# Designing a nanobody against RsfS

The target is the ribosomal silencing factor RsfS from Gammaproteobacteria, a protein that hinders the joining of ribosomal subunits. The site considered here spans several β-strands and the helices and loops beside them.

Target sequence: MTKLLTAAELKDLALASIEELKAQDITVLDVRGKASFTDFMIVASGTSDRHLKAMSNQIHIDAKAAGNPPLSTEGEDTRNWILVDLGDVIVHLMRPEVREMYEIEKLWRIGGNMRTSNHSA

The binder is a 116-residue nanobody (VHH), numbered sequentially along its chain.

Starting sequence: EVQLVESGGGLVQAGGSLGLSCSASGLPFIHNILGWYRQAPGKQREFVARINSAGGTKYADTVKGRFTISRDNAKNTVYLQMNSLKPEDTAVYYCSSWDPLLLEYWGQGTLVTVSS

Predicted complex (target, then binder):
């Protein structure tokens, strides 16, 4: 099967995958026209390292079955912050304490103008 | 301080090849995405290719099969091998870095000119 999902369909698929496993505090960011490397970002929390891993695995299973296997998964060894790169969608699965430390929700408000708000040097 | 320094730009004839590199320093997170964008005169900056820290890649349709992105995590360096170059590939090529906090960093650019 070579059918490609649209970015929005892929976002809904990934969202459904983590909702099935009861992801907490899900935030979906539509960055089309605002960020240059993806169309959607999903940020969600898990209650344990195993919960994060399970959600990552579910995304892999569902995305592969839909003909859009992930480009990569990062952070599975540390298991407190897992990134699943689906290309048009990037999913961040985080323990709540890690999510608070990096202030992801604060940057969500800034995300639409990242290119202009944090040019270092 | 994050710094991205591109190198390898220059003049090349159509059909030729050119390799770009970008040295990144000061990146605070291992979960970063390195990429290449380009801007031709009078045009908007456009995506070329990106690679995540685990080696997963994405390419613009206009360069698939001709360009290859790679990275050396130990050196924090990203490379763009450009083959079968066309005059339409003429542009300033920018290295970029994106981190999980949605912060984008950009280099100064390196000019690639493809003569017909």

Every structure and every verdict on binding here comes from computation rather than experiment. Each step alters the working design, the best one found up to that point.

## The binder's three loops

Step 1 is L103→G in CDR3, and this variant probably binds the target better, by prediction. The starting design cannot be placed on RsfS with confidence, whereas the variant settles with G103 grazing the target's helical L107 and W108. Removing the side chain may relieve crowding or let the loop bend more freely. G103 enters the working design.

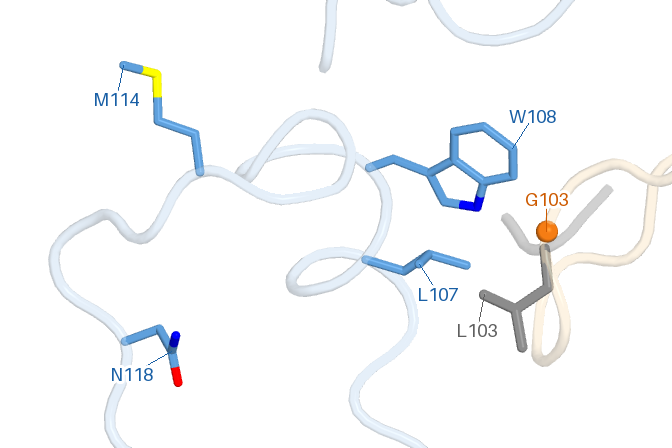
L103→G near the target's L107, W108, M114 and N118, with the old side chain gray, the new one orange and target residues blue. Each close-up shows one of several predicted models, with close polar atoms joined by dashes; the discussion ignores those that don't recur across predictions.

Step 2, N52→Y in CDR2, gives a complex predicted to bind far less tightly than the working design. N52 hydrogen-bonds to the target's S72 and D85, but with tyrosine no reliable pose emerges. A small amide seems to fit between these polar partners where a large ring cannot. N52 stays.

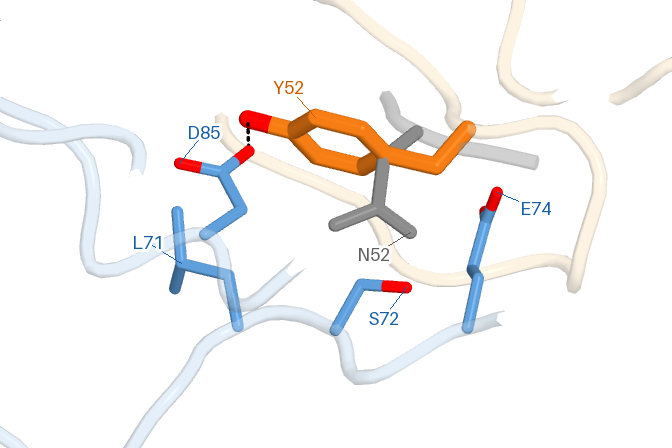
N52→Y beside the target's L71, S72, E74 and D85.

With P28→G in CDR1, step 3, binding is expected to stay about level. Neither residue touches the target consistently. The backbone of the binder's H31 loses a hydrogen bond to the target's E74, at no evident cost. The change is not adopted.

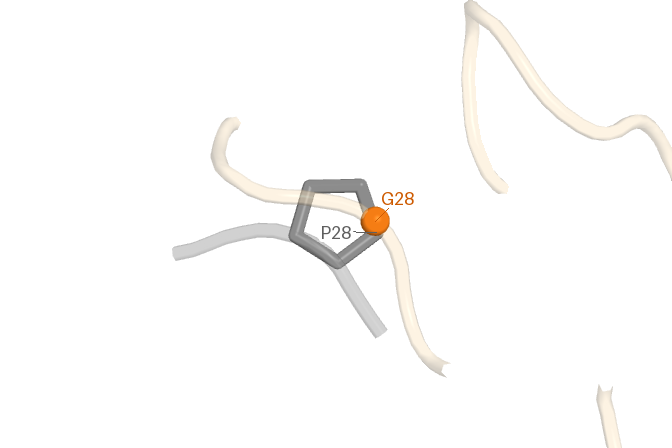
P28→G, with no target residue close enough to be drawn.

## Around the target's F37 and L107

Step 4 combines I33→L/P100→T/L102→D, and the variant is predicted to bind worse. In CDR1, L33 still packs against the target's F37. In CDR3, T100 keeps proline's contact with the target's H92, exchanges W81 for I104 and adds a backbone hydrogen bond to W108, while D102 remains peripheral. The binder's Y37 gains a hydrogen bond to the target's S36, but its F47 leaves F37 and its H31 loses the backbone bond to E74. No single change can be blamed, and none is kept.

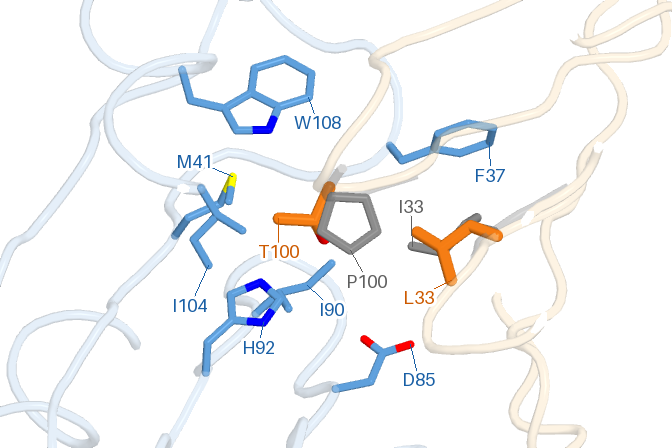
P100→T and I33→L among target residues including F37, H92, I104 and W108.

Step 5, I33→V, yields a complex modelled as less tight than the working design. Valine still reaches the target's F37, but the same F47 packing and H31 backbone bond disappear. Since both leucine and valine accompany these losses, isoleucine's particular shape may help organize its neighbors.

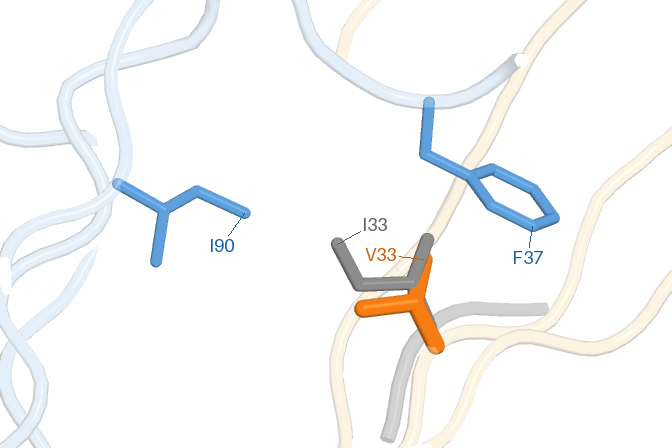
I33→V beside the target's F37 and I90.

After L34→F in CDR1, step 6, binding is expected to decrease. Leucine brushes the target's F37, while phenylalanine makes no lasting contact. The binder's I33 and Y37 both come away from F37, and H31 loses its backbone bond to E74. The larger ring probably disturbs the nanobody's own packing, so L34 stays.

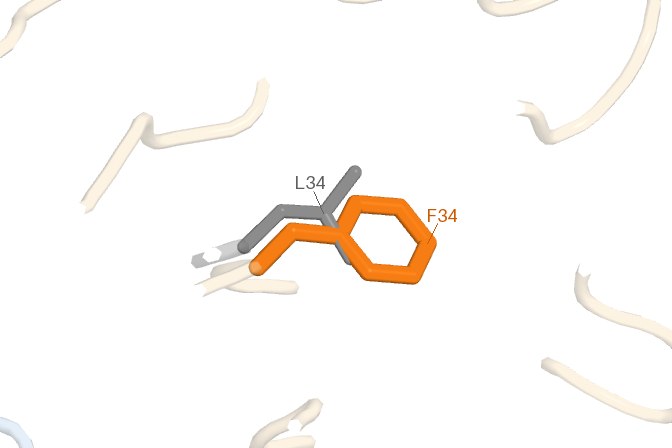
L34→F, with no target residue within drawing range.

Step 7 is G103→I, which is predicted to bind far worse. Glycine's light touch on the target's L107 and W108 gives way to a complex with no dependable pose, as with the original leucine. This position appears to have little tolerance for a branched hydrophobic side chain.

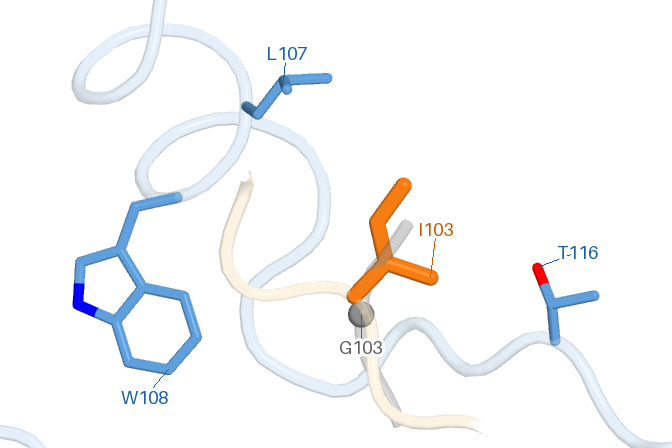
G103→I near the target's L107, W108 and T116.

## The strands bearing E74 and W81

Step 8, H31→F/L101→V, gives a complex predicted to bind far more tightly than the working design. In CDR1, F31 gives up histidine's side-chain hydrogen bonds to the target's E74 and the W81 backbone. It keeps its own backbone bond to E74, still packs on E74, W81 and L83, and adds G75. In CDR3, V101 meets the target's W81 and Y102 as leucine did. The binder's W98 gains contact with L83, while its F47 leaves F37.

A nonpolar ring plausibly suits the W81 and L83 surface better than histidine, which is costly to strip of water. The two changes are not tested separately, however, and both are carried forward.

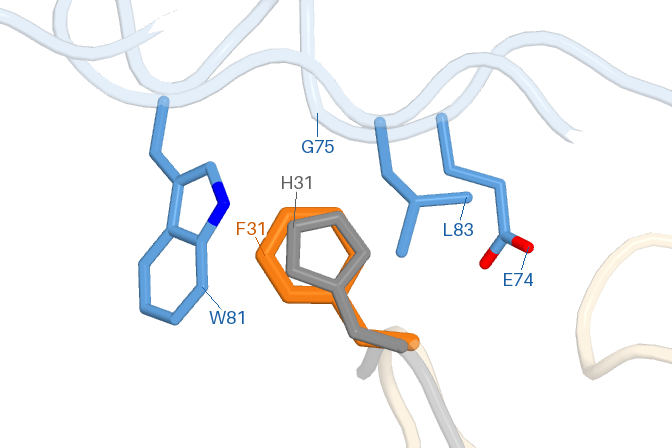
H31→F against the target's E74, G75, W81 and L83.

With A54→K/K58→H/V101→Y, step 9, binding is expected to fall sharply. In CDR2, K54 packs on the target's E74 as alanine did, forming no salt bridge. H58 replaces lysine's salt bridge to D88 with packing on L71 and G87, and Y101 keeps the target's Y102 but loses W81. The binder's I30 and N52 gain contacts, yet its I33 and Y37 leave F37 and its F31 loses the backbone bond to E74. The missing charge pair and aromatic contacts could each contribute, and the set is dropped.

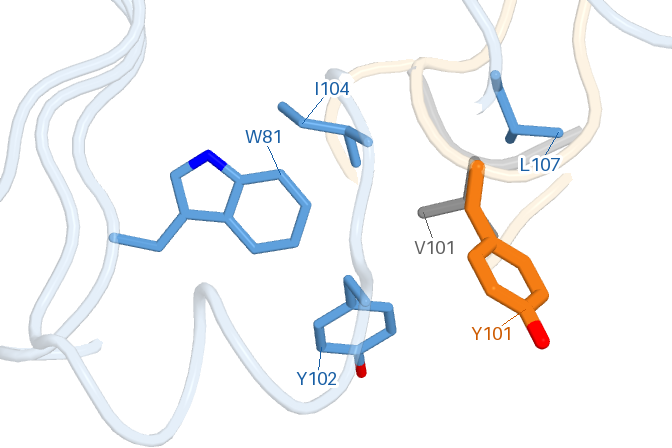
V101→Y near the target's W81, Y102, I104 and L107.

Step 10, G56→F/T57→W in CDR2, is predicted to bind far worse. Both original residues skim the target's L71, and with two aromatics in their place the binder cannot be positioned confidently. Excess bulk or the loss of glycine's flexibility may be responsible. Neither change is kept.

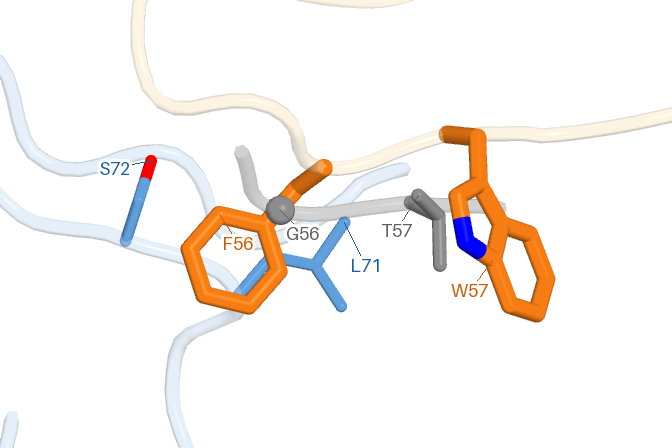
G56→F and T57→W beside the target's L71 and S72.

Step 11, S53→R in CDR2, produces a complex modelled as tighter than the working design. Serine's hydrogen bond to the target's E74 becomes a glancing contact, and the binder's F31 loses its backbone bond there. Elsewhere, the binder's Y37 and the backbone of its W106 gain hydrogen bonds to the target's S36 and S117, respectively. A positive charge near E74 may help, although no salt bridge appears. R53 is carried forward.

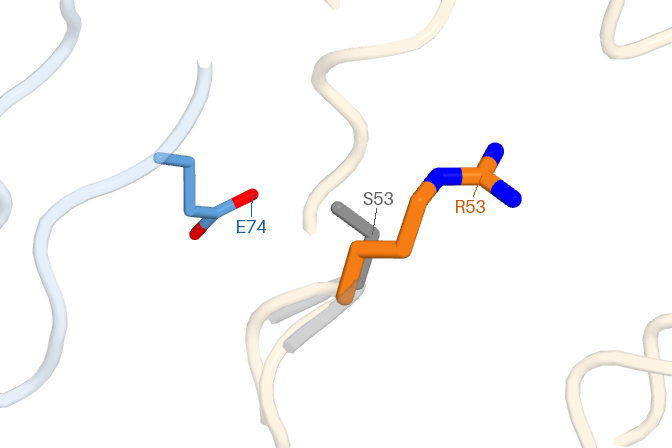
S53→R next to the target's E74.

After P28→G/I30→G/N32→D in CDR1, step 12, binding is expected to increase. Positions 28 and 32 have no consistent contact before or after, and position 30 goes from brushing the target's E74 and T78 to brushing only E74. The binder's F47 returns to F37, but its E104 leaves that ring, and its Y37 and Y105 lose hydrogen bonds to the target's S36 and R115. These contacts do not explain the gain. All three changes join the working design.

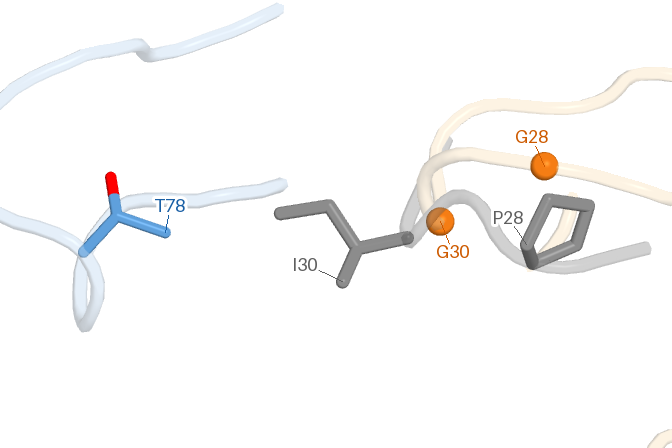
I30→G and P28→G near the target's T78.

## The S36 loop and the wider aromatic surface

Step 13 is G35→I in CDR1, and the variant is predicted to bind far worse. Isoleucine packs on the target's F37, which glycine only grazes, and the binder's F47 and W98 gain contacts with S36 and M41. However, the binder's Y37 loses its packing on S36 and F37 and its hydrogen bond to the S36 backbone. The added side chain seems to fill space that the target's loop needs in order to sit properly. G35 stays.

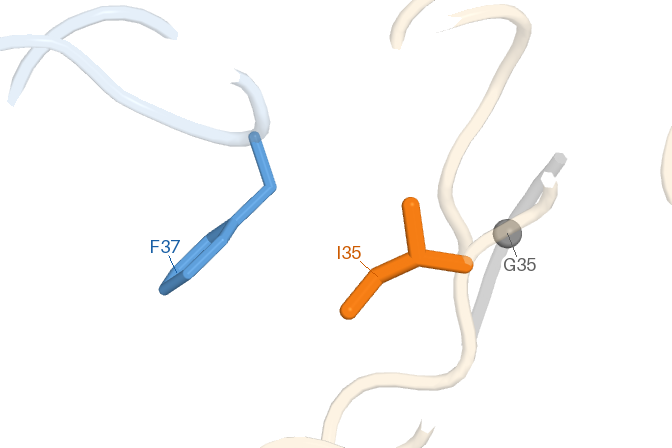
G35→I against the target's F37.

Step 14, F31→I/E104→Y, gives a complex predicted to bind far less tightly, with no trustworthy pose. Beforehand, F31 covers the target's E74, G75, W81 and L83. E104, in CDR3, packs on the target's A35 and S36 and hydrogen-bonds to both the side chain and backbone of S36. Two anchors are altered at once, so either could account for the result. Both are left as they were.

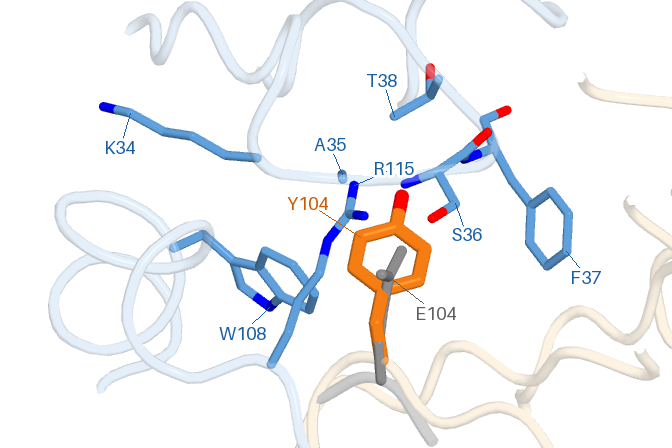
E104→Y, laid onto the earlier design's pose, near target residues including A35, S36, F37 and R115.

With S97→R/G103→Q in CDR3, step 15, binding is expected to decrease. R97 loses serine's faint contact with the target's F37, while Q103 packs on L107 and R115. The binder's Y37 gains a hydrogen bond to S36, but its Y37, F47 and S96 all leave F37. Glutamine can thus be accommodated at position 103, but the new contacts apparently fail to repay the losses around F37. The pair is set aside.

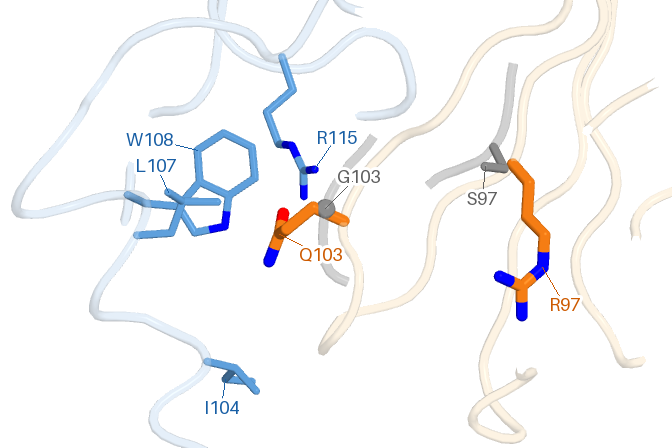
G103→Q and S97→R with the target's I104, L107, W108 and R115.

Step 16, R53→L/D99→E, is predicted to bind worse. Position 53 still skims the target's E74, and position 99, in CDR3, still skims W108. The contacts offer no explanation, though losing the positive charge near E74 would fit step 11. Neither change is kept.

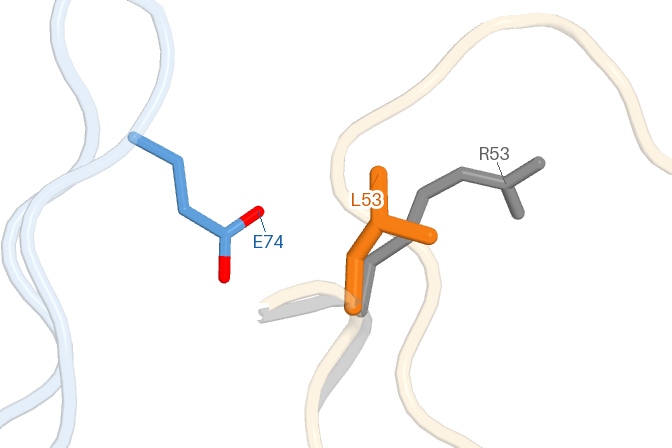
R53→L next to the target's E74.

Step 17, F29→I/V101→T/Y105→D, gives a complex modelled as about as tight as the working design. I29 in CDR1 and T101 in CDR3 preserve their predecessors' packing on the target's W81 and Y102. D105 loses tyrosine's marginal contact with T116, and the binder's W98 gains M41. These positions seem fairly tolerant, but the working design is unchanged.

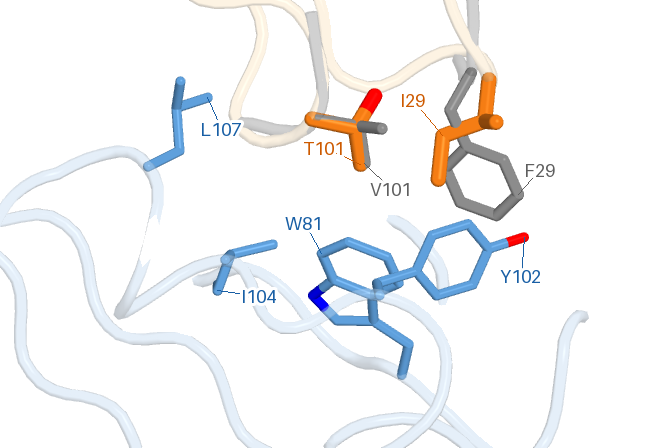
V101→T and F29→I near the target's W81, Y102, I104 and L107.

After F31→L/R53→S, step 18, binding is expected to drop steeply. L31 keeps the target's E74 and W81 but loses G75 and L83, and the binder's F29 leaves W81. S53 regains its hydrogen bond to E74, the binder's A54 adds a backbone bond there, and its W98 reaches M41. Step 11 already favors arginine over serine, and leucine's smaller footprint probably adds to the loss. The pair is dropped.

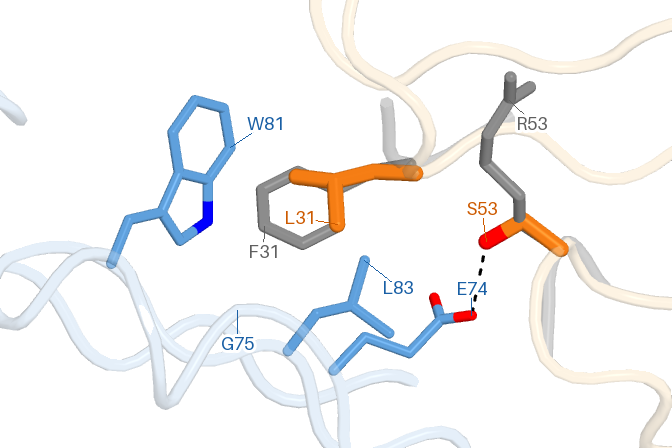
F31→L and R53→S with the target's E74, G75, W81 and L83.

## The assembled interface

The best design overall comes from step 12 and carries P28→G/I30→G/H31→F/N32→D/S53→R/L101→V/L103→G. It has a confidently modelled interface and is predicted to bind far better than the start.

Final sequence: EVQLVESGGGLVQAGGSLGLSCSASGLGFGFDILGWYRQAPGKQREFVARINRAGGTKYADTVKGRFTISRDNAKNTVYLQMNSLKPEDTAVYYCSSWDPVLGEYWGQGTLVTVSS

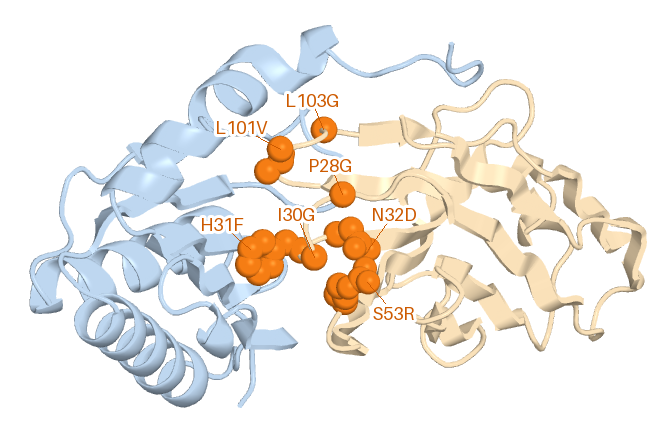
The whole final complex, with the target pale blue, the binder pale orange and side chains that differ from the start as orange spheres.

The predictions favor a binder that covers two hydrophobic areas. The target's F37 is surrounded by the binder's I33, Y37, F47, R50, S96 and W98, with W98 also reaching L83, I90 and W108. The target's W81 is covered by the binder's F29, F31, P100 and V101. Phenylalanine is the favored residue at position 31, although it is only ever varied alongside other changes, while positions 29 and 101 accept somewhat smaller or more polar side chains.

Polar partners complete the interface. The binder's R50 and K58 form salt bridges with the target's D85 and D88, its small amide N52 bonds to S72 and D85, and its Y37 and E104 hold S36. Arginine is preferred at binder position 53, near the target's E74.

The predictions also favor leaving room, with glycine at binder positions 35 and 103. They argue against large aromatics at 34, 52 and the 56–57 pair, against shortening I33, and against buying a new contact at the price of the packing around the target's F37.